Biochemist: The target is the D-alanyl carrier protein from Viridibacillus: MEKQKVYELLAEVCQEDVVVEQPDIDLFEEGLLDSFGIITFLVEVEEKFGISVSITEFTREEWNTPNRIAEQLAERV

The starting design is a 77-residue minibinder: SRRRLIRIAEFMLELLEVGRMAKDALVRALKYIHSESGGAVSMEIVRRGEALQAEDIEAFNRKGRELVRELLRILRS

This is the structural model for those sequences.
Amino acid sequence: MEKQKVYELLAEVCQEDVVVEQPDIDLFEEGLLDSFGIITFLVEVEEKFGISVSITEFTREEWNTPNRIAEQLAERV
Amino acid sequence: SRRRLIRIAEFMLELLEVGRMAKDALVRALKYIHSESGGAVSMEIVRRGEALQAEDIEAFNRKGRELVRELLRILRS
């Protein structure tokens, strides 16, 4: 799993390029990702990467930055 | 695609079950589904989401789930 592809998908969902530019930015503290954004992201992950993530697994404690999200997805390939 | 909209609605239901979907996110999701449905999902469902009134958070989640279950019946028909 290439982290750059995950960052680019997050940037599309969040509609902010800062996600690619600062992969350690906290998406929840900065107000860049809400529950609808999480839904659309996880649907896109299923469609584009073939990875199914339960929405209750998606937590701000472990999934709060683009880098951490990419690491979590890489563990599921 | 219709499959994508069903997945979005299924995630909405999961979040409402655990109380992780606020009204503004619910309405944004309903608007997206309406706009992408090719006429299958009417604006009336969006208006019902916008008009949703609840005495407390549990009542909101229950009424939200009822609305999303109706949405799923439409999408799966």
């Amino acid at each position: 799993m290439e982290k750059q592809k995950v960052y680019e998908l997050l940037a599309e969902v969040c509609q902010e390029d800062v996600v690619v530019e600062q992969p350690d930015i906290d998406l929840f503290e900065e107000g860049l990702l809400d529950s609808f954004g999480i839904i659309t992201f996880l649907v896109e992950v299923e469609e584009k990467f073939g990875i199914s993530v339960s929405i209750t697994e998606f937590t701000r404690e472990e999934w709060n930055t683009p880098n951490r999200i990419a690491e979590q997805l890489a563990e599921r390939v | 695609s219709r499959r994508r909209l069903i997945r979005i609605a299924e995630f909405m239901l999961e979040l409402l079950e655990v109380g992780r979907m606020a009204k503004d996110a619910l309405v944004r999701a309903l608007k997206y589904i309406h706009s992408e449905s090719g006429g299958a999902v009417s604006m009336e469902i969006v208006r019902r989401g916008e008009a949703l009134q609840a005495e407390d958070i549990e009542a909101f989640n229950r009424k939200g789930r009822e609305l999303v279950r109706e949405l799923l019946r439409i999408l799966r028909s």

How does it sit?

Structural biologist: Its first helix lays Ile8, Phe11 and Leu15 across a hydrophobic patch formed by the target's Ile39, Leu42, Val43 and Ile55. Its second helix covers target Phe36, and arginines reach polar groups around the edge. All structures and binding effects here are computed, not measured.

Biochemist: What does Ile8Leu do in the first helix?

Structural biologist: Predicted binding is stronger. Isoleucine touches target Ile39, while leucine also reaches Val43. Branching farther from the backbone probably fits this surface better. This becomes the working design.

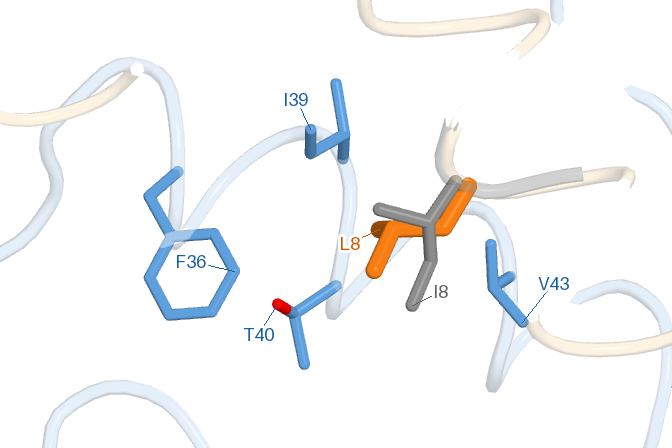
Ile8Leu near target Ile39 and Val43, with the old side chain gray, the new one orange and target residues blue. Throughout, dashed lines are the polar contacts of just the one model drawn; the description keeps to bonds found in a majority of the models.

Biochemist: And Arg28Ile with Ala29Trp, in the second helix?

Structural biologist: That variant ranks far worse. Position 28 loses its salt bridge to target Asp34 and its contact with Phe36. Tryptophan keeps alanine's contact with target Phe36 and adds Ile39, but binder Leu15 loses target Ser35 and Ile39. Crowding is plausible, though either change could be responsible.

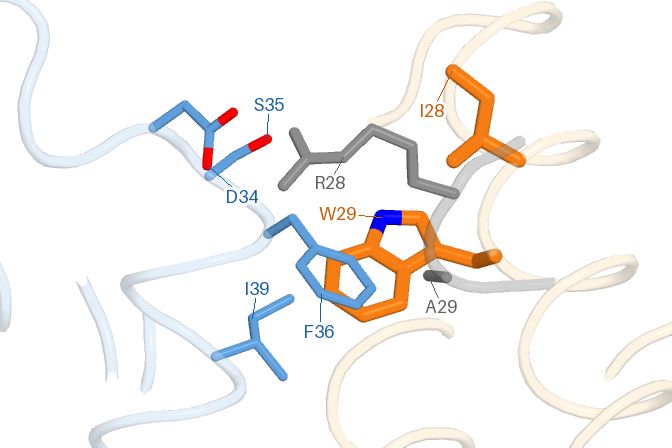
Arg28Ile and Ala29Trp with target Asp34, Phe36 and Ile39.

Biochemist: What about Leu15Phe plus Ala25Arg?

Structural biologist: The pair is expected to reduce affinity. Phenylalanine adds target Ile38 to leucine's Ser35, Ile39 and Ile55. Arg25, in the second helix, trades target Phe36 for a salt bridge with Asp34. However, binder Arg20 loses its hydrogen bonds to the target backbone, so the added bulk may displace its loop.

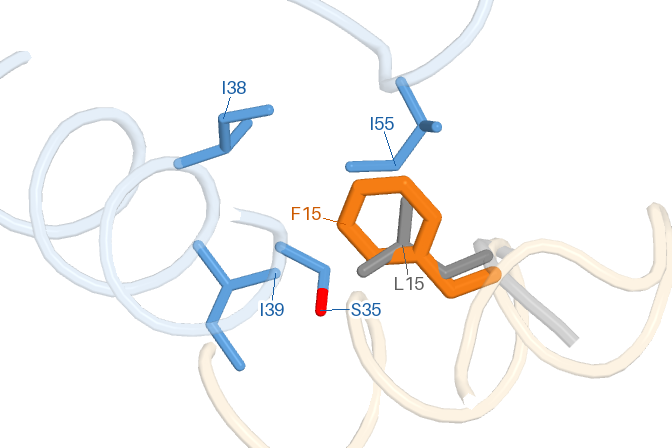
Leu15Phe with target Ser35, Ile38, Ile39 and Ile55.

Biochemist: How does Arg4Tyr fare, near the start of the first helix?

Structural biologist: It ranks about the same. Arginine forms salt bridges with target Glu44 and Glu47. Tyrosine lies against both, hydrogen-bonds to Glu44 and keeps the Val43 contact, apparently making up for the missing charge. The working design retains arginine.

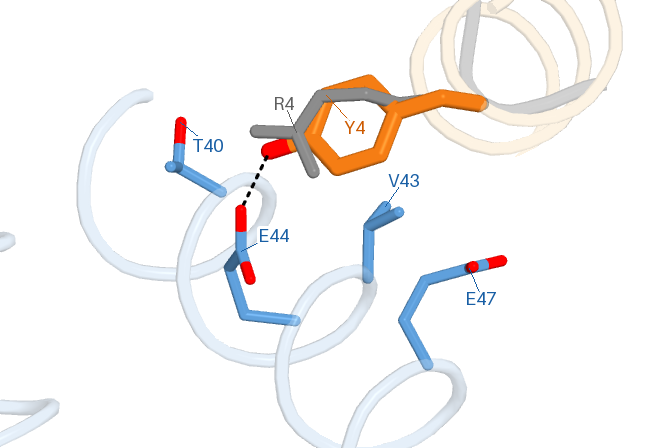
Arg4Tyr with target Val43, Glu44 and Glu47.

Biochemist: And Arg20Leu, in the loop after that helix?

Structural biologist: Predicted binding is weaker. Arginine hydrogen-bonds to the backbone of target Ile55 and Phe58. Leucine's side chain cannot donate such bonds and only grazes target Ser35, so the loop probably loses an anchor.

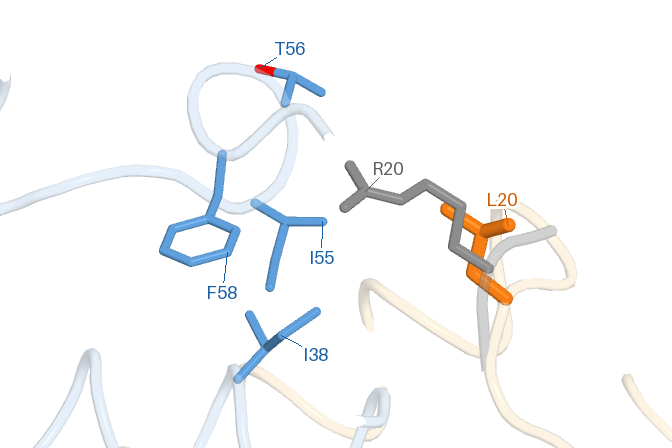
Arg20Leu with target Ile55 and Phe58.

Biochemist: Suppose Glu14Asp and Leu15Asp come together in the first helix?

Structural biologist: They rank worse. Both still touch target Ile55, but the shorter Asp14 loses glutamate's hydrogen bond to its backbone, and Asp15 gives up target Ser35 and Ile39. A carboxylate likely suits this hydrophobic patch poorly, though the effects aren't separated.

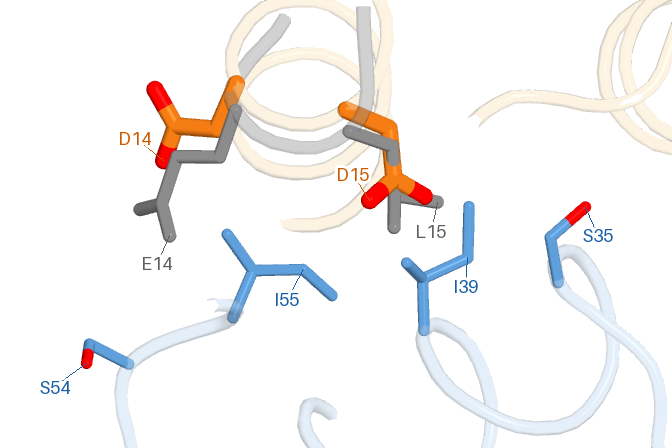
Glu14Asp and Leu15Asp with target Ser35, Ile39 and Ile55.

Biochemist: What happens with Leu15Tyr and Gly49Ala?

Structural biologist: This combination is expected to reduce affinity. Tyrosine touches the same target residues as leucine, and binder position 49, in the third helix, has no steady target contact either way. Binder Arg20 again loses its hydrogen bonds. I suspect the ring, but cannot exclude Ala49.

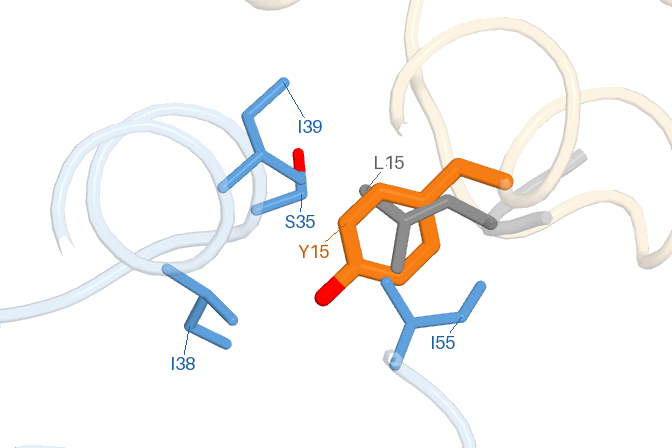
Leu15Tyr with target Ser35, Ile39 and Ile55.

Biochemist: Does Phe11Tyr matter, in the middle of the patch?

Structural biologist: Predicted binding is essentially unchanged. The ring still meets target Ile39, Leu42, Val43 and Ile55, and tyrosine adds a hydrogen bond to the backbone of Val53. That may just repay the cost of taking a hydroxyl out of water. Phenylalanine stays.

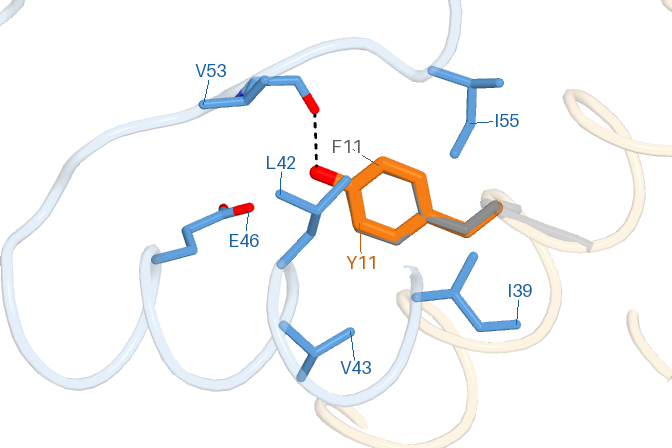
Phe11Tyr with target Ile39, Leu42, Val43, Val53 and Ile55.

Biochemist: And Val18Ile, at the end of the first helix?

Structural biologist: The ranking hardly moves. Valine only skims target Ile55 and Thr56, and isoleucine skims Ile55 alone. The extra carbon seems to find little to cover, and it is not kept.

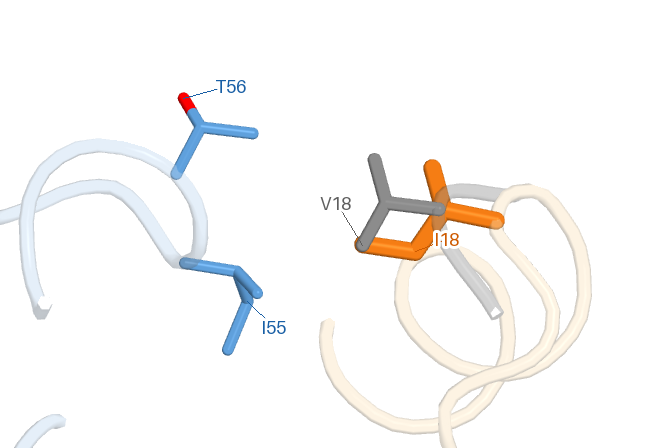
Val18Ile with target Ile55 and Thr56.

Biochemist: What about Arg4Gln together with Leu15Arg?

Structural biologist: Predicted binding is much weaker. Glutamine still touches target Val43 and Glu47 but forms no salt bridges. Arg15 keeps leucine's contacts and hydrogen-bonds to target Ser35, yet brings a charge beside Ile39 and Ile55. Either could be costly.

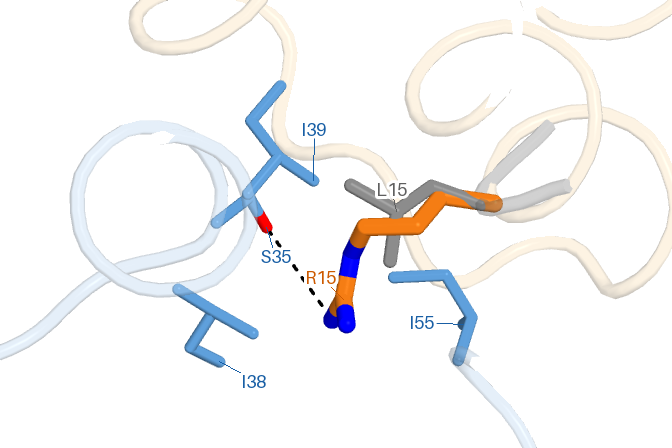
Leu15Arg with target Ser35, Ile39 and Ile55.

Biochemist: And Leu15Arg by itself?

Structural biologist: It also ranks far worse, so this change is enough for a large loss. The bond to target Ser35 appears again, while binder Arg20 lets go of the backbone of target Ile55 and Phe58. One likely reading is that the new bond cannot pay for partly burying a charge.

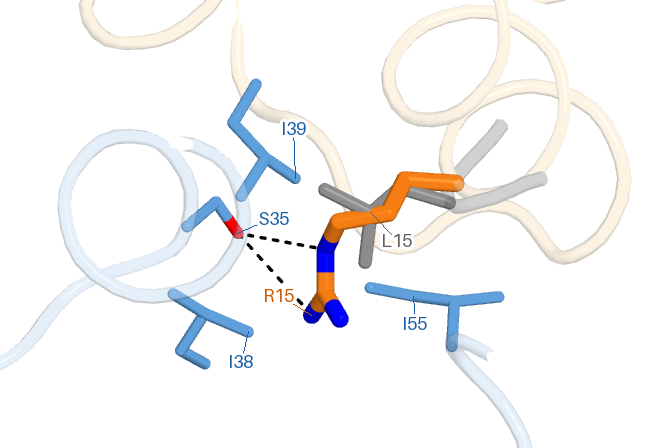
Leu15Arg with target Ser35, Ile38, Ile39 and Ile55.

Biochemist: How do Met12Arg and Leu15Ser do, both in the first helix?

Structural biologist: They rank far worse. Methionine lightly brushes target Ile39 and leucine covers the patch beside it, but the variant has no reliably predicted placement on the target, so there are no new contacts to interpret.

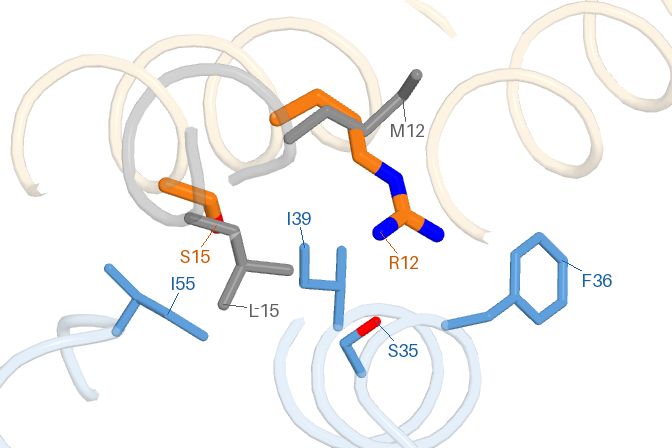
Met12Arg and Leu15Ser with target Ser35, Phe36, Ile39 and Ile55.

Biochemist: Then what of Met12Arg alone?

Structural biologist: It is expected to reduce affinity sharply, and again the binder's placement is uncertain. Methionine's faint contact with target Ile39 doesn't explain that. Perhaps it supports the binder's own fold, or a charge is unwelcome so near the patch.

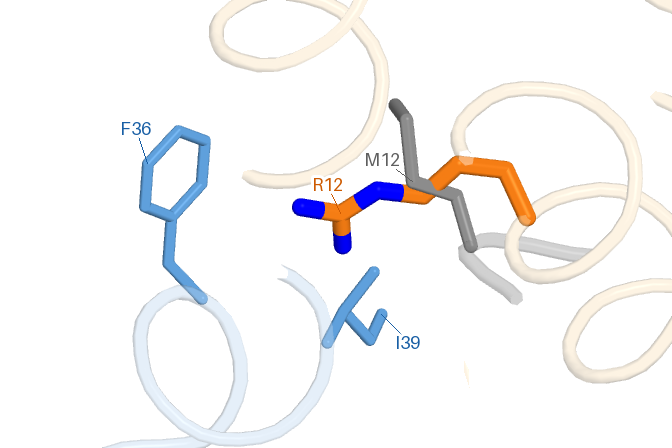
Met12Arg with target Phe36 and Ile39.

Biochemist: Back in the second helix, what does Arg28Thr do?

Structural biologist: Predicted binding stays about level. Threonine loses the salt bridge to target Asp34 but still touches Phe36. The bridge therefore looks dispensable, suggesting that the earlier pair suffered from Trp29 or from losing that ring contact. Arg28 remains.

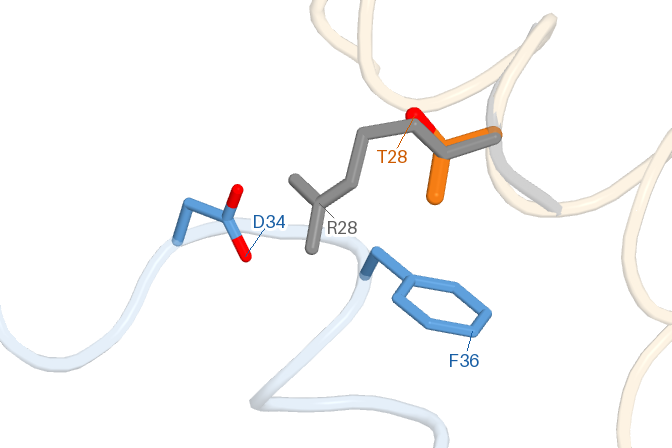
Arg28Thr with target Asp34 and Phe36.

Biochemist: And Leu8Phe?

Structural biologist: It ranks worse, although the ring adds target Phe36 and Thr40 to leucine's Ile39 and Val43. The contacts don't account for this, though phenylalanine may be too bulky to sit comfortably.

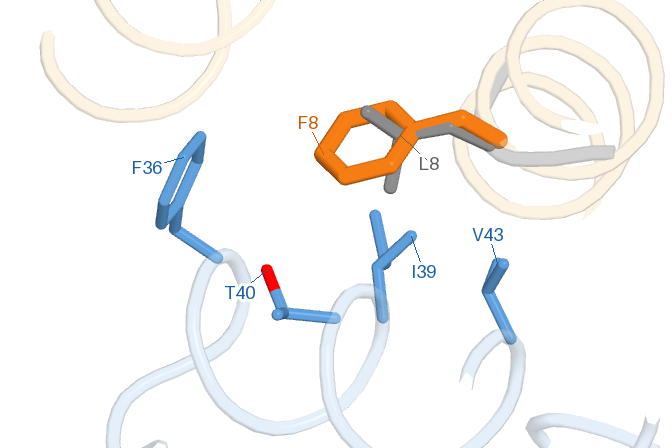
Leu8Phe with target Phe36, Ile39, Thr40 and Val43.

Biochemist: What follows from Phe11Ile?

Structural biologist: Predicted binding is far weaker. Isoleucine keeps target Ile39 and Ile55 but no longer reaches Leu42 or Val43. Since tyrosine is tolerated, the position seems to need an aromatic ring's breadth.

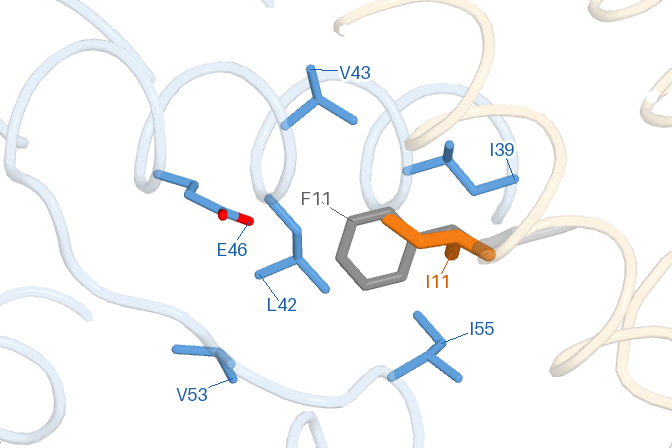
Phe11Ile with target Ile39, Leu42, Val43 and Ile55.

Biochemist: How about Arg7Asn, one helical turn earlier?

Structural biologist: That is expected to reduce affinity greatly. Arginine's salt bridge to target Glu46 disappears, and the short, neutral asparagine makes only glancing contact with Val43 and Glu46. Reach and charge probably both matter.

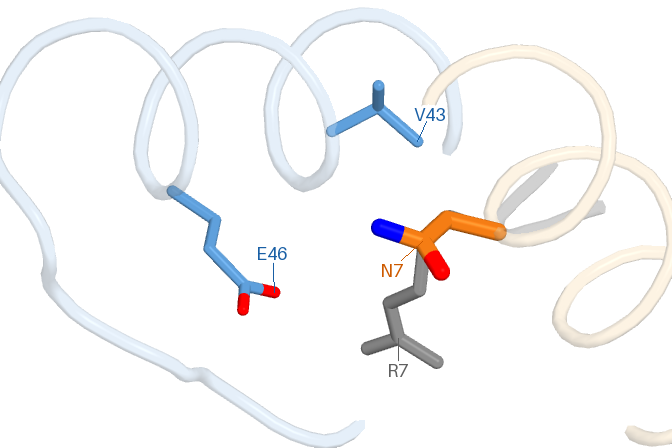
Arg7Asn with target Val43 and Glu46.

Biochemist: And Leu15Met with Leu26Phe?

Structural biologist: Together they are expected to enhance affinity. Methionine keeps target Ser35, Ile39 and Ile55 and adds Ile38, while binder Ala25 gains contact with Ser35. A flexible, uncharged chain may fit where rings struggle. Position 26, in the second helix, has no steady target contact before or after, but could act through the fold, so neither change earns sole credit. Both enter the working design.

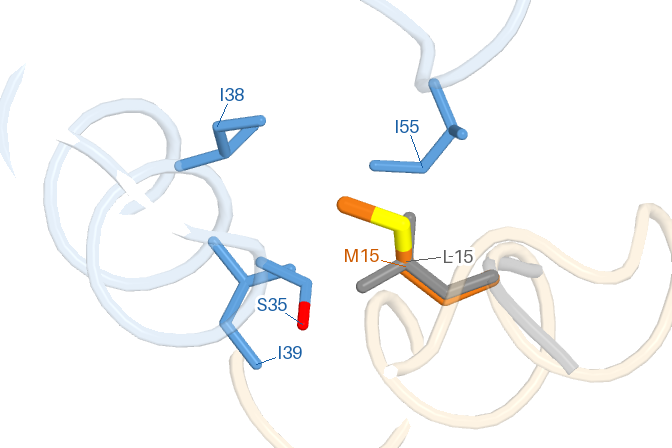
Leu15Met with target Ser35, Ile38, Ile39 and Ile55.

Biochemist: What about Arg7Tyr with Arg20Ala?

Structural biologist: The variant ranks far worse. Tyr7 rests against target Val43 instead of pairing with Glu46. Ala20 loses the bonds to the backbone of target Ile55 and Phe58 and only brushes Ser35. That fits the earlier losses at each position, though their shares are unknown.

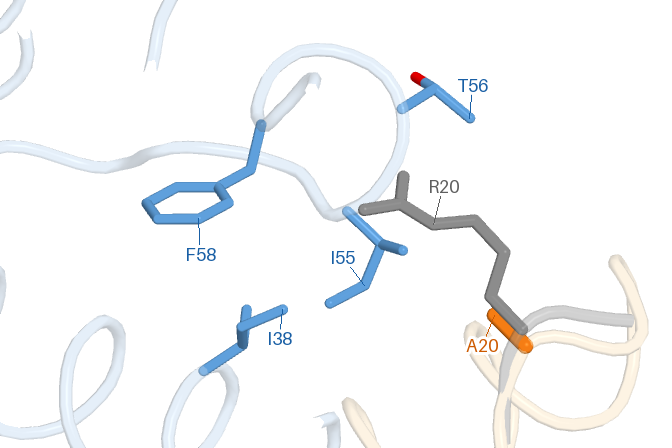
Arg20Ala with target Ile55 and Phe58.

Biochemist: Which design comes out best overall?

Structural biologist: The one carrying Ile8Leu, Leu15Met and Leu26Phe. It ranks far better than the start, with a confidently predicted interface: SRRRLIRLAEFMLEMLEVGRMAKDAFVRALKYIHSESGGAVSMEIVRRGEALQAEDIEAFNRKGRELVRELLRILRS

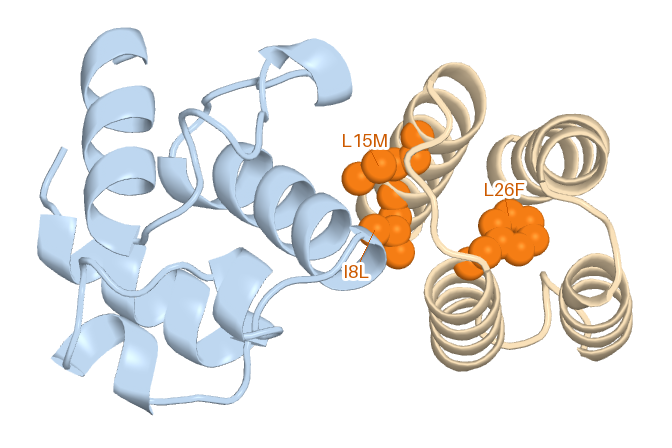
The final complex, with the target pale blue, the binder pale orange and side chains that differ from the start as orange spheres.

Biochemist: So what does this target want from a binder?

Structural biologist: The predictions favor a well-fitted hydrophobic face over target Ile38, Ile39, Leu42, Val43 and Ile55. On the binder, that means leucine at 8, an aromatic ring at 11, methionine retained at 12, and a nonpolar chain at 15, best of all methionine accompanied by Phe26. They also favor Arg7 pairing with target Glu46 and Arg20 bonding to the target backbone at Ile55 and Phe58. Binder positions 4, 18 and 28 allow some variation.

They disfavor arginine at binder positions 12 or 15, phenylalanine at 8 and a smaller side chain at 11. Judging only from paired changes, rings or aspartate at 15 and bulky replacements for Ala25 and Ala29, beside target Phe36, also look risky. Additional contacts alone do not ensure stronger predicted binding.